# A nanobody against TnpV

The target was the TnpV protein from Eubacteriales.

Target sequence: MIDDKYYRYAAEQMERASREKKKYNGYKDKPERICFYTGRPYAERHEVFPGRPNRQISIEYGFQVDICPEKHRELQDNITPWAKAENQKWRSTYERAYIDRLMDEGEREEDALQSWMRLIGRNYIEELIPR

Starting nanobody, numbered sequentially like the target: DVQLVESGGGVVQPGGSLRLSCVASGYSVSDSSNGWYRQAPGKEREKVAHISLLGSTKYADSAKGRFTISRDESKNTVYLQMNSLRPEDTAAYYCRARNYIVSKTYWGQGTLVTVSS

Predicted starting complex, target first:
């Protein structure tokens, strides 16, 4: 079952990225960037899919979360049980939202999954089986 | 027990208007994306209009400028306002909802629209 807060947030970020057409994040810490977990300002913008080329893809498509510096480092280090679970949760949430957007545009789920695999290269939703 | 029930279909003259309703029960329309599809005799079912979870709308080329999809959360209802109707709009119209919380897609049973002199 999908977490409503995570999914709505993901949908909002993907829609923002589509409007802005950014290739770079711009300024790191801004007062209007609100931490997803704490509600505090001056959050850092985290790319959900790291590495080449996936970090740039995350910026382009809005697979991002604004996170206070402390939690951002924990997610990047990916050592704690919370970080491992949370990274998986964000990655599967963005995969689901991306697939759902393509399905809303008329693609079959199987085809949308293949589009995701071409884009990110990894499946984070256990129930879906790529070719 | 999720159910989508369409209404508002009927017979109308070319140039006329109809408003289709899709009343949802068993979930909130605010937790879904919604669409209207149609199928004319001898043709494949086609998407006519779509409204996303966040409220963005998209239309088939054949419907742009004539049809409007909207959502009324207080009545748990999705509408399709159809104006300037043409004989080629004659079809069975179906509402579709995708509830992302449970990751499920639902269809109504359809309502018939006939545009003829």
């Amino acid at each position: 079952m999908i977490d409503d807060k995570y999914y709505r947030y993901a949908a909002e970020q993907m829609e923002r990225a589509s409007r802005e057409k950014k290739k770079y994040n711009g300024y790191k810490d801004k007062p209007e960037r609100i931490c997803f977990y704490t509600g505090r300002p001056y959050a850092e913008r985290h790319e959900v899919f790291p590495g080449r080329p996936n970090r740039q893809i995350s910026i382009e498509y809005g697979f991002q979360v604004d996170i206070c510096p402390e939690k951002h480092r924990e997610l990047q280090d990916n050592i704690t049980p919370w970080a491992k679970a949370e990274n998986q949760k964000w990655r599967s949430t963005y995969e689901r939202a991306y697939i759902d957007r393509l399905m809303d545009e008329g693609e079959r789920e199987e085809d949308a999954l293949q589009s995701w695999m071409r884009l990110i290269g990894r499946n984070y939703i256990e129930e879906l089986i790529p070719r | 027990d999720v159910q989508l029930v369409e209404s508002g279909g009927g017979v109308v003259q070319p140039g006329g208007s109809l408003r289709l309703s899709c009343v949802a029960s068993g979930y909130s329309v605010s937790d879904s994306s919604n669409g209207w599809y149609r199928q004319a005799p001898g043709k494949e079912r086609e998407k006519v209009a779509h409204i996303s979870l966040l409220g963005s709308t998209k239309y088939a080329d054949s419907a742009k400028g004539r049809f409007t999809i909207s959502r009324d959360e207080s009545k748990n209802t999705v509408y399709l306002q159809m104006n300037s109707l043409r004989p080629e709009d004659t079809a069975a119209y179906y509402c579709r909802a995708r509830n992302y919380i449970v990751s499920k897609t639902y269809w109504g049973q359809g309502t018939l629209v006939t545009v003829s002199s």

All structures and effects on binding described here were computational predictions, not measurements.

## 1. S52Y, R98L and T105V

This variant ranked higher than the starting nanobody and became the best design so far. In CDR3, R98 had formed a salt bridge with target D100 but lay near the like-charged target R96. Leucine kept the packing against target D100 and M103, probably without that repulsion.

Binder positions 52 and 105 had made no steady contact. Now Y52 in CDR2 rested against target D104 and hydrogen-bonded to E105, while V105 in CDR3 grazed target M103. Binder S103 also gained a hydrogen bond to target R96. No single change could be credited.

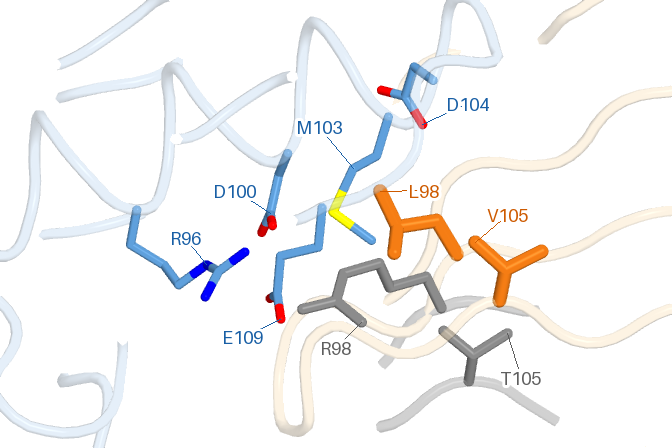
R98L and T105V, with old side chains in gray, new ones in orange, and target residues including R96, D100 and M103 in blue. Each close-up shows one of several predicted models, with close polar atoms joined by dashes; the discussion ignores those that don't recur across predictions.

## 2. Y52L, Y100F and S103K

The calculation strongly disfavored this combination, and no reliable pose emerged. Each change removed a hydrogen-bonding hydroxyl: binder Y52 had bonded to target E105, Y100 in CDR3 to target D4, and S103 to target R96 and D100. The new lysine may also have been repelled by that arginine.

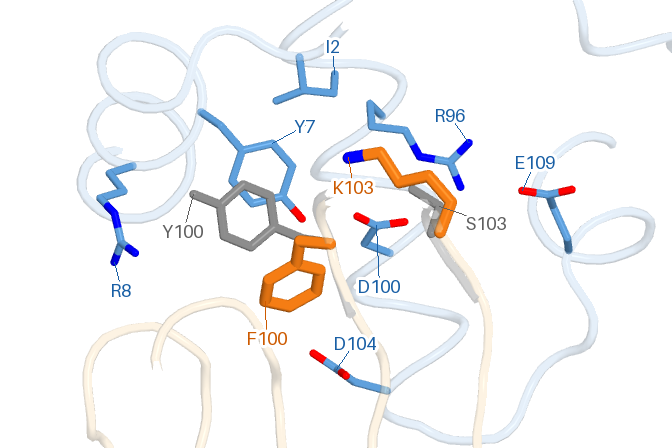
Y100F and S103K laid onto the earlier pose, near target Y7, R96 and D100.

## 3. L53F, S56D, L98R and Y100I

These changes ranked far lower than the best design so far and left the binding geometry uncertain. In CDR2, phenylalanine enlarged a side chain that had lain against target Y7 and R8, and aspartate put an acid near target E15. In CDR3, position 98 regained its charge and position 100 lost its ring and hydroxyl. Any of these could have contributed.

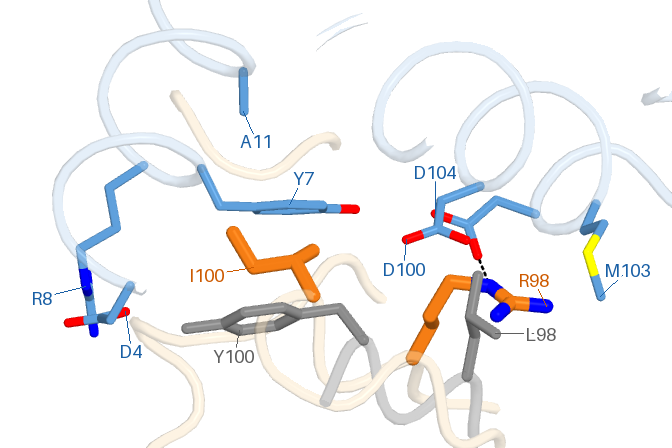
Y100I and L98R with target D4, Y7, D100 and M103.

## 4. H50K

This variant ranked about the same as the best design so far and was not kept. In CDR2, histidine had rested against target D104, and lysine formed a salt bridge with it, as did binder R96. However, binder K47 and Y52 lost contacts with D104, and binder L98 shifted from target M103 toward D104. The gains and losses apparently cancelled.

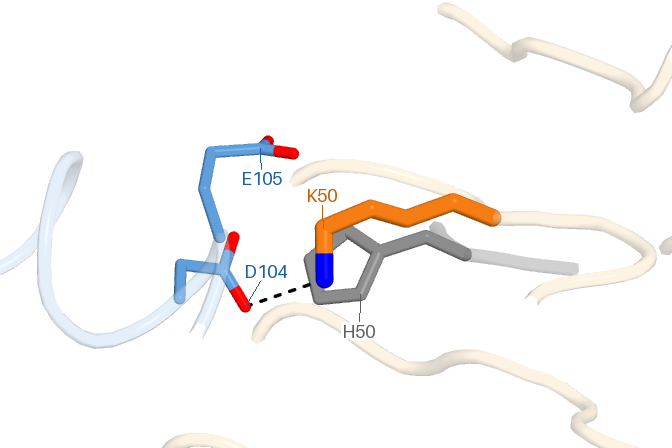
H50K beside target D104 and E105.

## 5. Y100L

With this change alone, the nanobody was expected to be a much weaker binder. Tyrosine had lain against target I2 and Y7 and hydrogen-bonded to D4. Leucine still touched Y7 and added target D100, but lost I2 and D4. This site evidently wanted more than hydrophobic bulk, most likely the reach of a ring tipped with a hydroxyl.

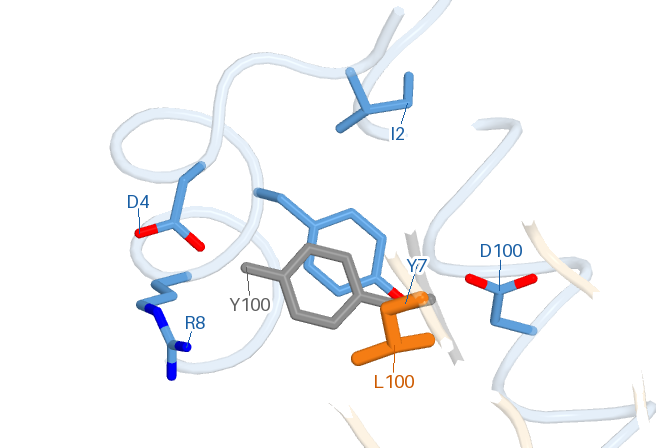
Y100L among target I2, D4, Y7 and D100.

## 6. L53G, S56A, L98F and S103G

This set was heavily disfavored, and the complex could not be modelled with confidence. The glycines removed the packing of binder L53 against target Y7 and R8 and the hydrogen bonds of binder S103 to target R96 and D100. Alanine replaced a serine that only brushed target E15, and phenylalanine added bulk beside target M103. The individual effects could not be separated.

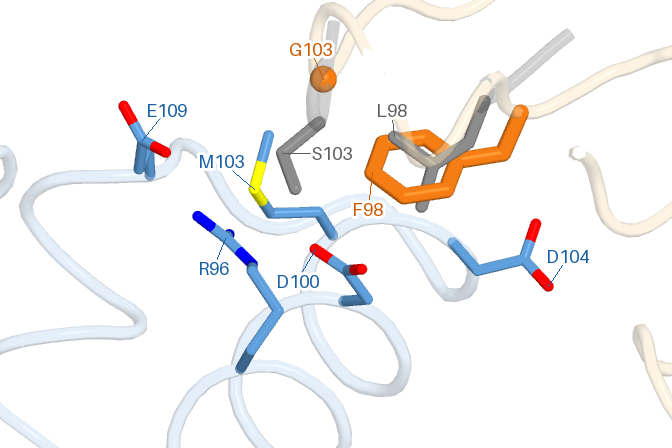
L98F and S103G near target R96, D100 and M103.

## 7. N34T, L54V and S103G

The variant ranked far below the best design so far. Position 34 in CDR1 made no steady contact before or after, and V54 in CDR2 kept leucine's contacts with target A11, E12 and E15. G103, however, gave up serine's bonds to target R96 and D100, and binder Y100 slipped away from target I2. A loosened CDR3 was a plausible cause, although S103G was never tried alone.

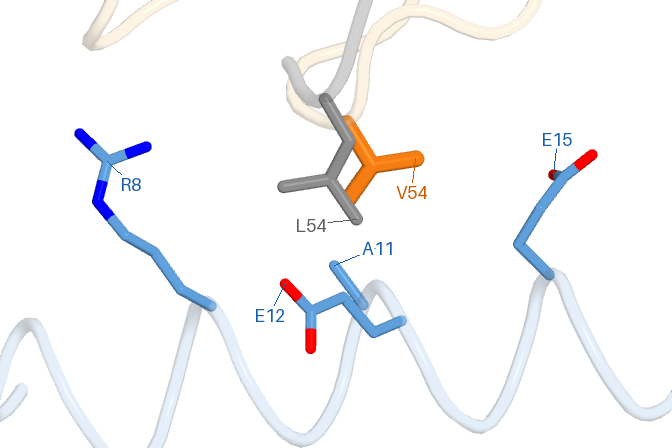
L54V against target A11, E12 and E15.

## 8. S30D, L53F, L54W and Y100D

A much weaker binder was expected from these changes, and its placement was unresolved. S30 in CDR1 had bonded to target R8 through its backbone, which aspartate could in principle still do. The larger rings at 53 and 54 may have crowded the target helix spanning Y7 to E15, while aspartate at 100 replaced a hydrogen-bond donor to target D4 with a like charge.

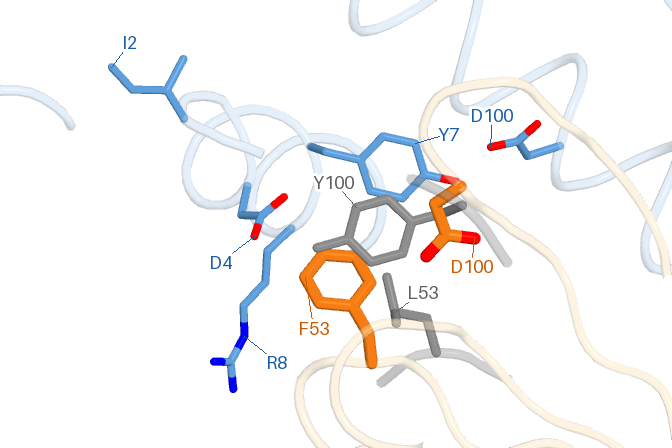
Y100D and L53F near target D4, Y7 and R8.

## 9. V105D

The calculation strongly disfavored this single change and settled on no dependable pose. Valine's light touch on target M103 hardly explained so large an effect. Since threonine and valine had both been accommodated, the trouble may have been a negative charge beside that methionine and near the acidic target D100 and D104.

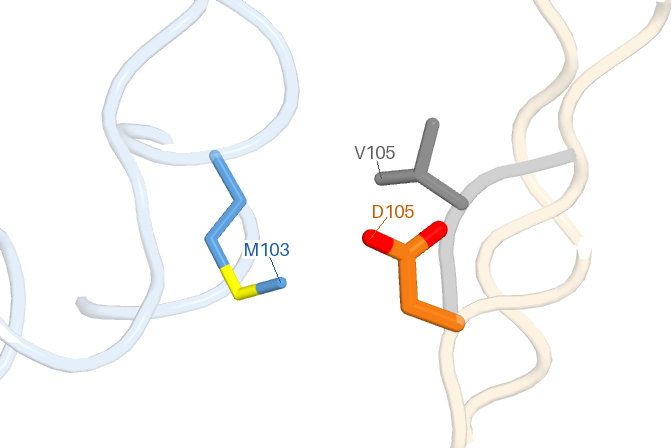
V105D beside target M103.

## 10. S33T, S56L and R96I

Together these ranked far lower, with no trustworthy model of the complex. S33 in CDR1 had hydrogen-bonded to target D104, and binder R96 in CDR3 to the backbone of target M103. Threonine retained a hydroxyl, but isoleucine had no side-chain donor to offer. Leucine at 56 also brought a nonpolar group toward the charged target E15.

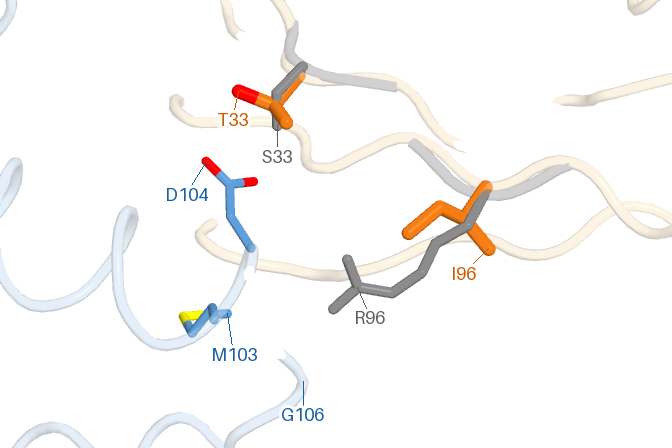
R96I and S33T laid onto the earlier pose, near target M103, D104 and G106.

## 11. S56K, R96H, Y100W and S103I

This variant was expected to be a far weaker binder and could not be placed reliably. Lysine at 56 might have complemented target E15, but the other changes altered hydrogen-bonding residues of CDR3. Histidine had less reach toward the backbone of target M103, tryptophan lacked the hydroxyl that met target D4, and isoleucine could not replace serine's bonds to target R96 and D100.

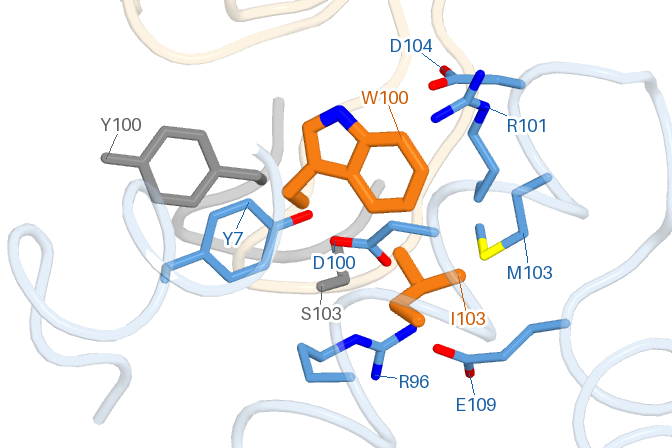
Y100W and S103I laid onto the earlier pose, near target Y7, R96 and D100.

## 12. S30T, L54R and Y100R

The combination was strongly disfavored, and its pose remained in doubt. Threonine altered a residue that had bound target R8 only through its backbone. The arginines might have paired with target E12, E15 or D4, but they replaced a leucine and a tyrosine that had fitted against target A11 and Y7, respectively. Complementary charge apparently did not make up for the losses.

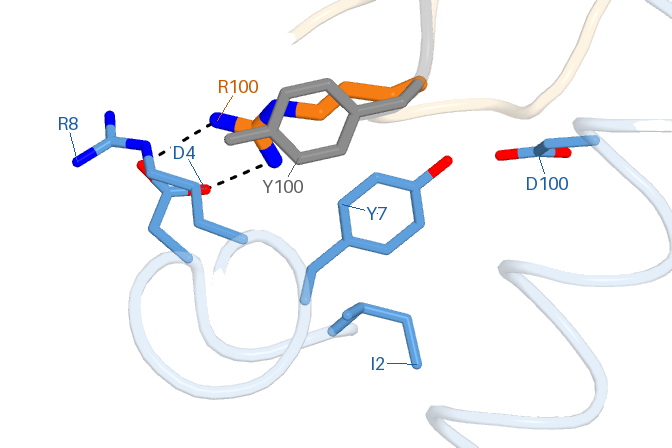
Y100R among target I2, D4, Y7 and R8.

## 13. S33T

On its own, this change ranked far lower and yielded no credible pose. Serine had hydrogen-bonded to target D104, and threonine's extra methyl may have crowded the site or turned the hydroxyl away. S33T could therefore have sufficed to explain the result of variant 10.

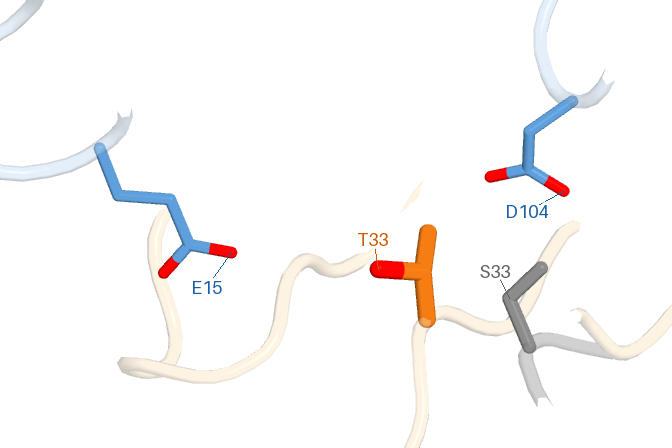
S33T with target D104 and E15.

## 14. N99I

The calculation favored this variant, which became the best design so far. Neither asparagine nor isoleucine touched the target steadily, so contacts did not explain the gain. Lying between binder L98 and Y100, the branched side chain may have steadied CDR3.

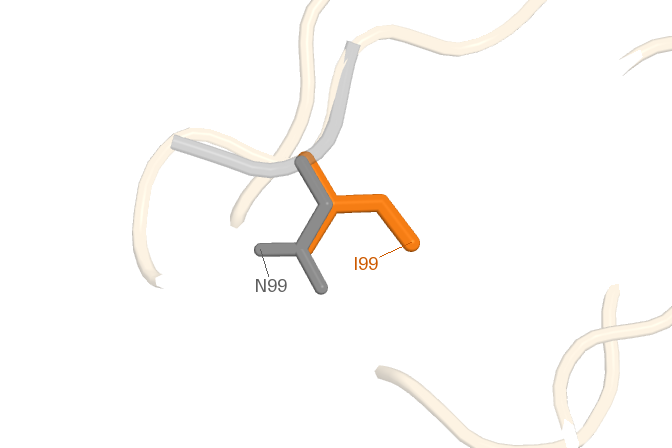
N99I, with no target residue close enough to be drawn.

## 15. N34V, L98F, I101T and V102E

This variant was expected to be a stronger binder and replaced the best design so far. F98 kept leucine's packing against target D100 and M103 and extended it to D104. Binder H50 traded packing for a hydrogen bond to D104, and binder R96 gained a salt bridge and a bond to that residue's backbone, while binder K47 and Y52 loosened their hold on it.

V34, T101 and E102 made no steady contact, though I101 had skimmed target I2. F98 offered the most direct explanation, but it was not isolated and had also appeared in the disfavored variant 6.

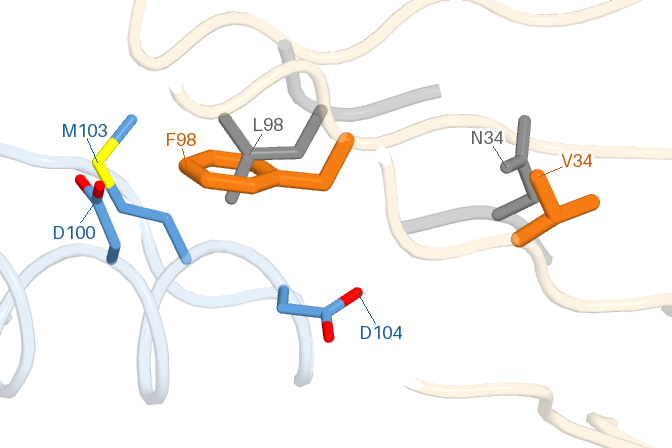
L98F and N34V, with target D100, M103 and D104.

## 16. S33G, Y52S, F98R and Y100F

These changes ranked far lower than the best design so far, without a convincing pose. G33 and F100 lacked the hydroxyls that had bonded to target D104 and D4, respectively. Arginine replaced the ring lying over target M103 with a charge near target R96, and serine replaced a tyrosine that by then only grazed the target. The blame could not be apportioned.

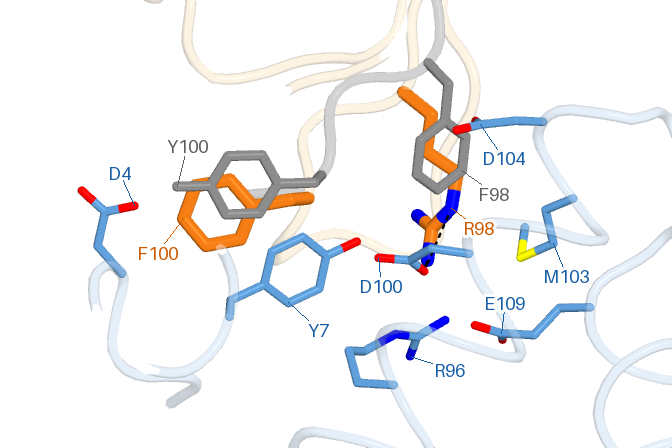
F98R and Y100F near target D4, Y7, R96 and M103.

## The best design and what TnpV wants

Variant 15 was the best overall and ranked far higher than the start, with a confidently predicted interface. It carried N34V, S52Y, R98F, N99I, I101T, V102E and T105V.

Final sequence: DVQLVESGGGVVQPGGSLRLSCVASGYSVSDSSVGWYRQAPGKEREKVAHIYLLGSTKYADSAKGRFTISRDESKNTVYLQMNSLRPEDTAAYYCRAFIYTESKVYWGQGTLVTVSS

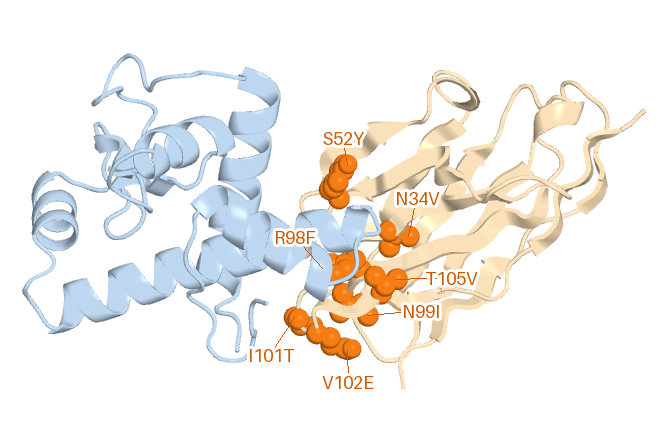
The final complex, with the target in pale blue, the binder in pale orange and the changed side chains as orange spheres.

The predictions favored a binder that engaged two helical patches. Along target D4 to E15, they favored tyrosine at binder position 100, meeting target I2, D4 and Y7. Binder L53 and L54 supplied nonpolar packing, while binder D31 and the backbone of S30 held target R8.

Along target R96 to D104, the favored designs had leucine or phenylalanine at binder position 98, over target M103, and a serine at 103 bonded to target R96 and D100. Binder S33, H50 and R96 surrounded target D104 with polar partners, and lysine served about as well at 50. Behind the interface, isoleucine was preferred to asparagine at binder position 99.

The clearest changes to avoid were Y100L, S33T and V105D, each strongly disfavored alone. Every replacement of binder L53, L54, R96 or S103 also ranked far lower, but only in combinations, so the case for keeping those residues was less certain.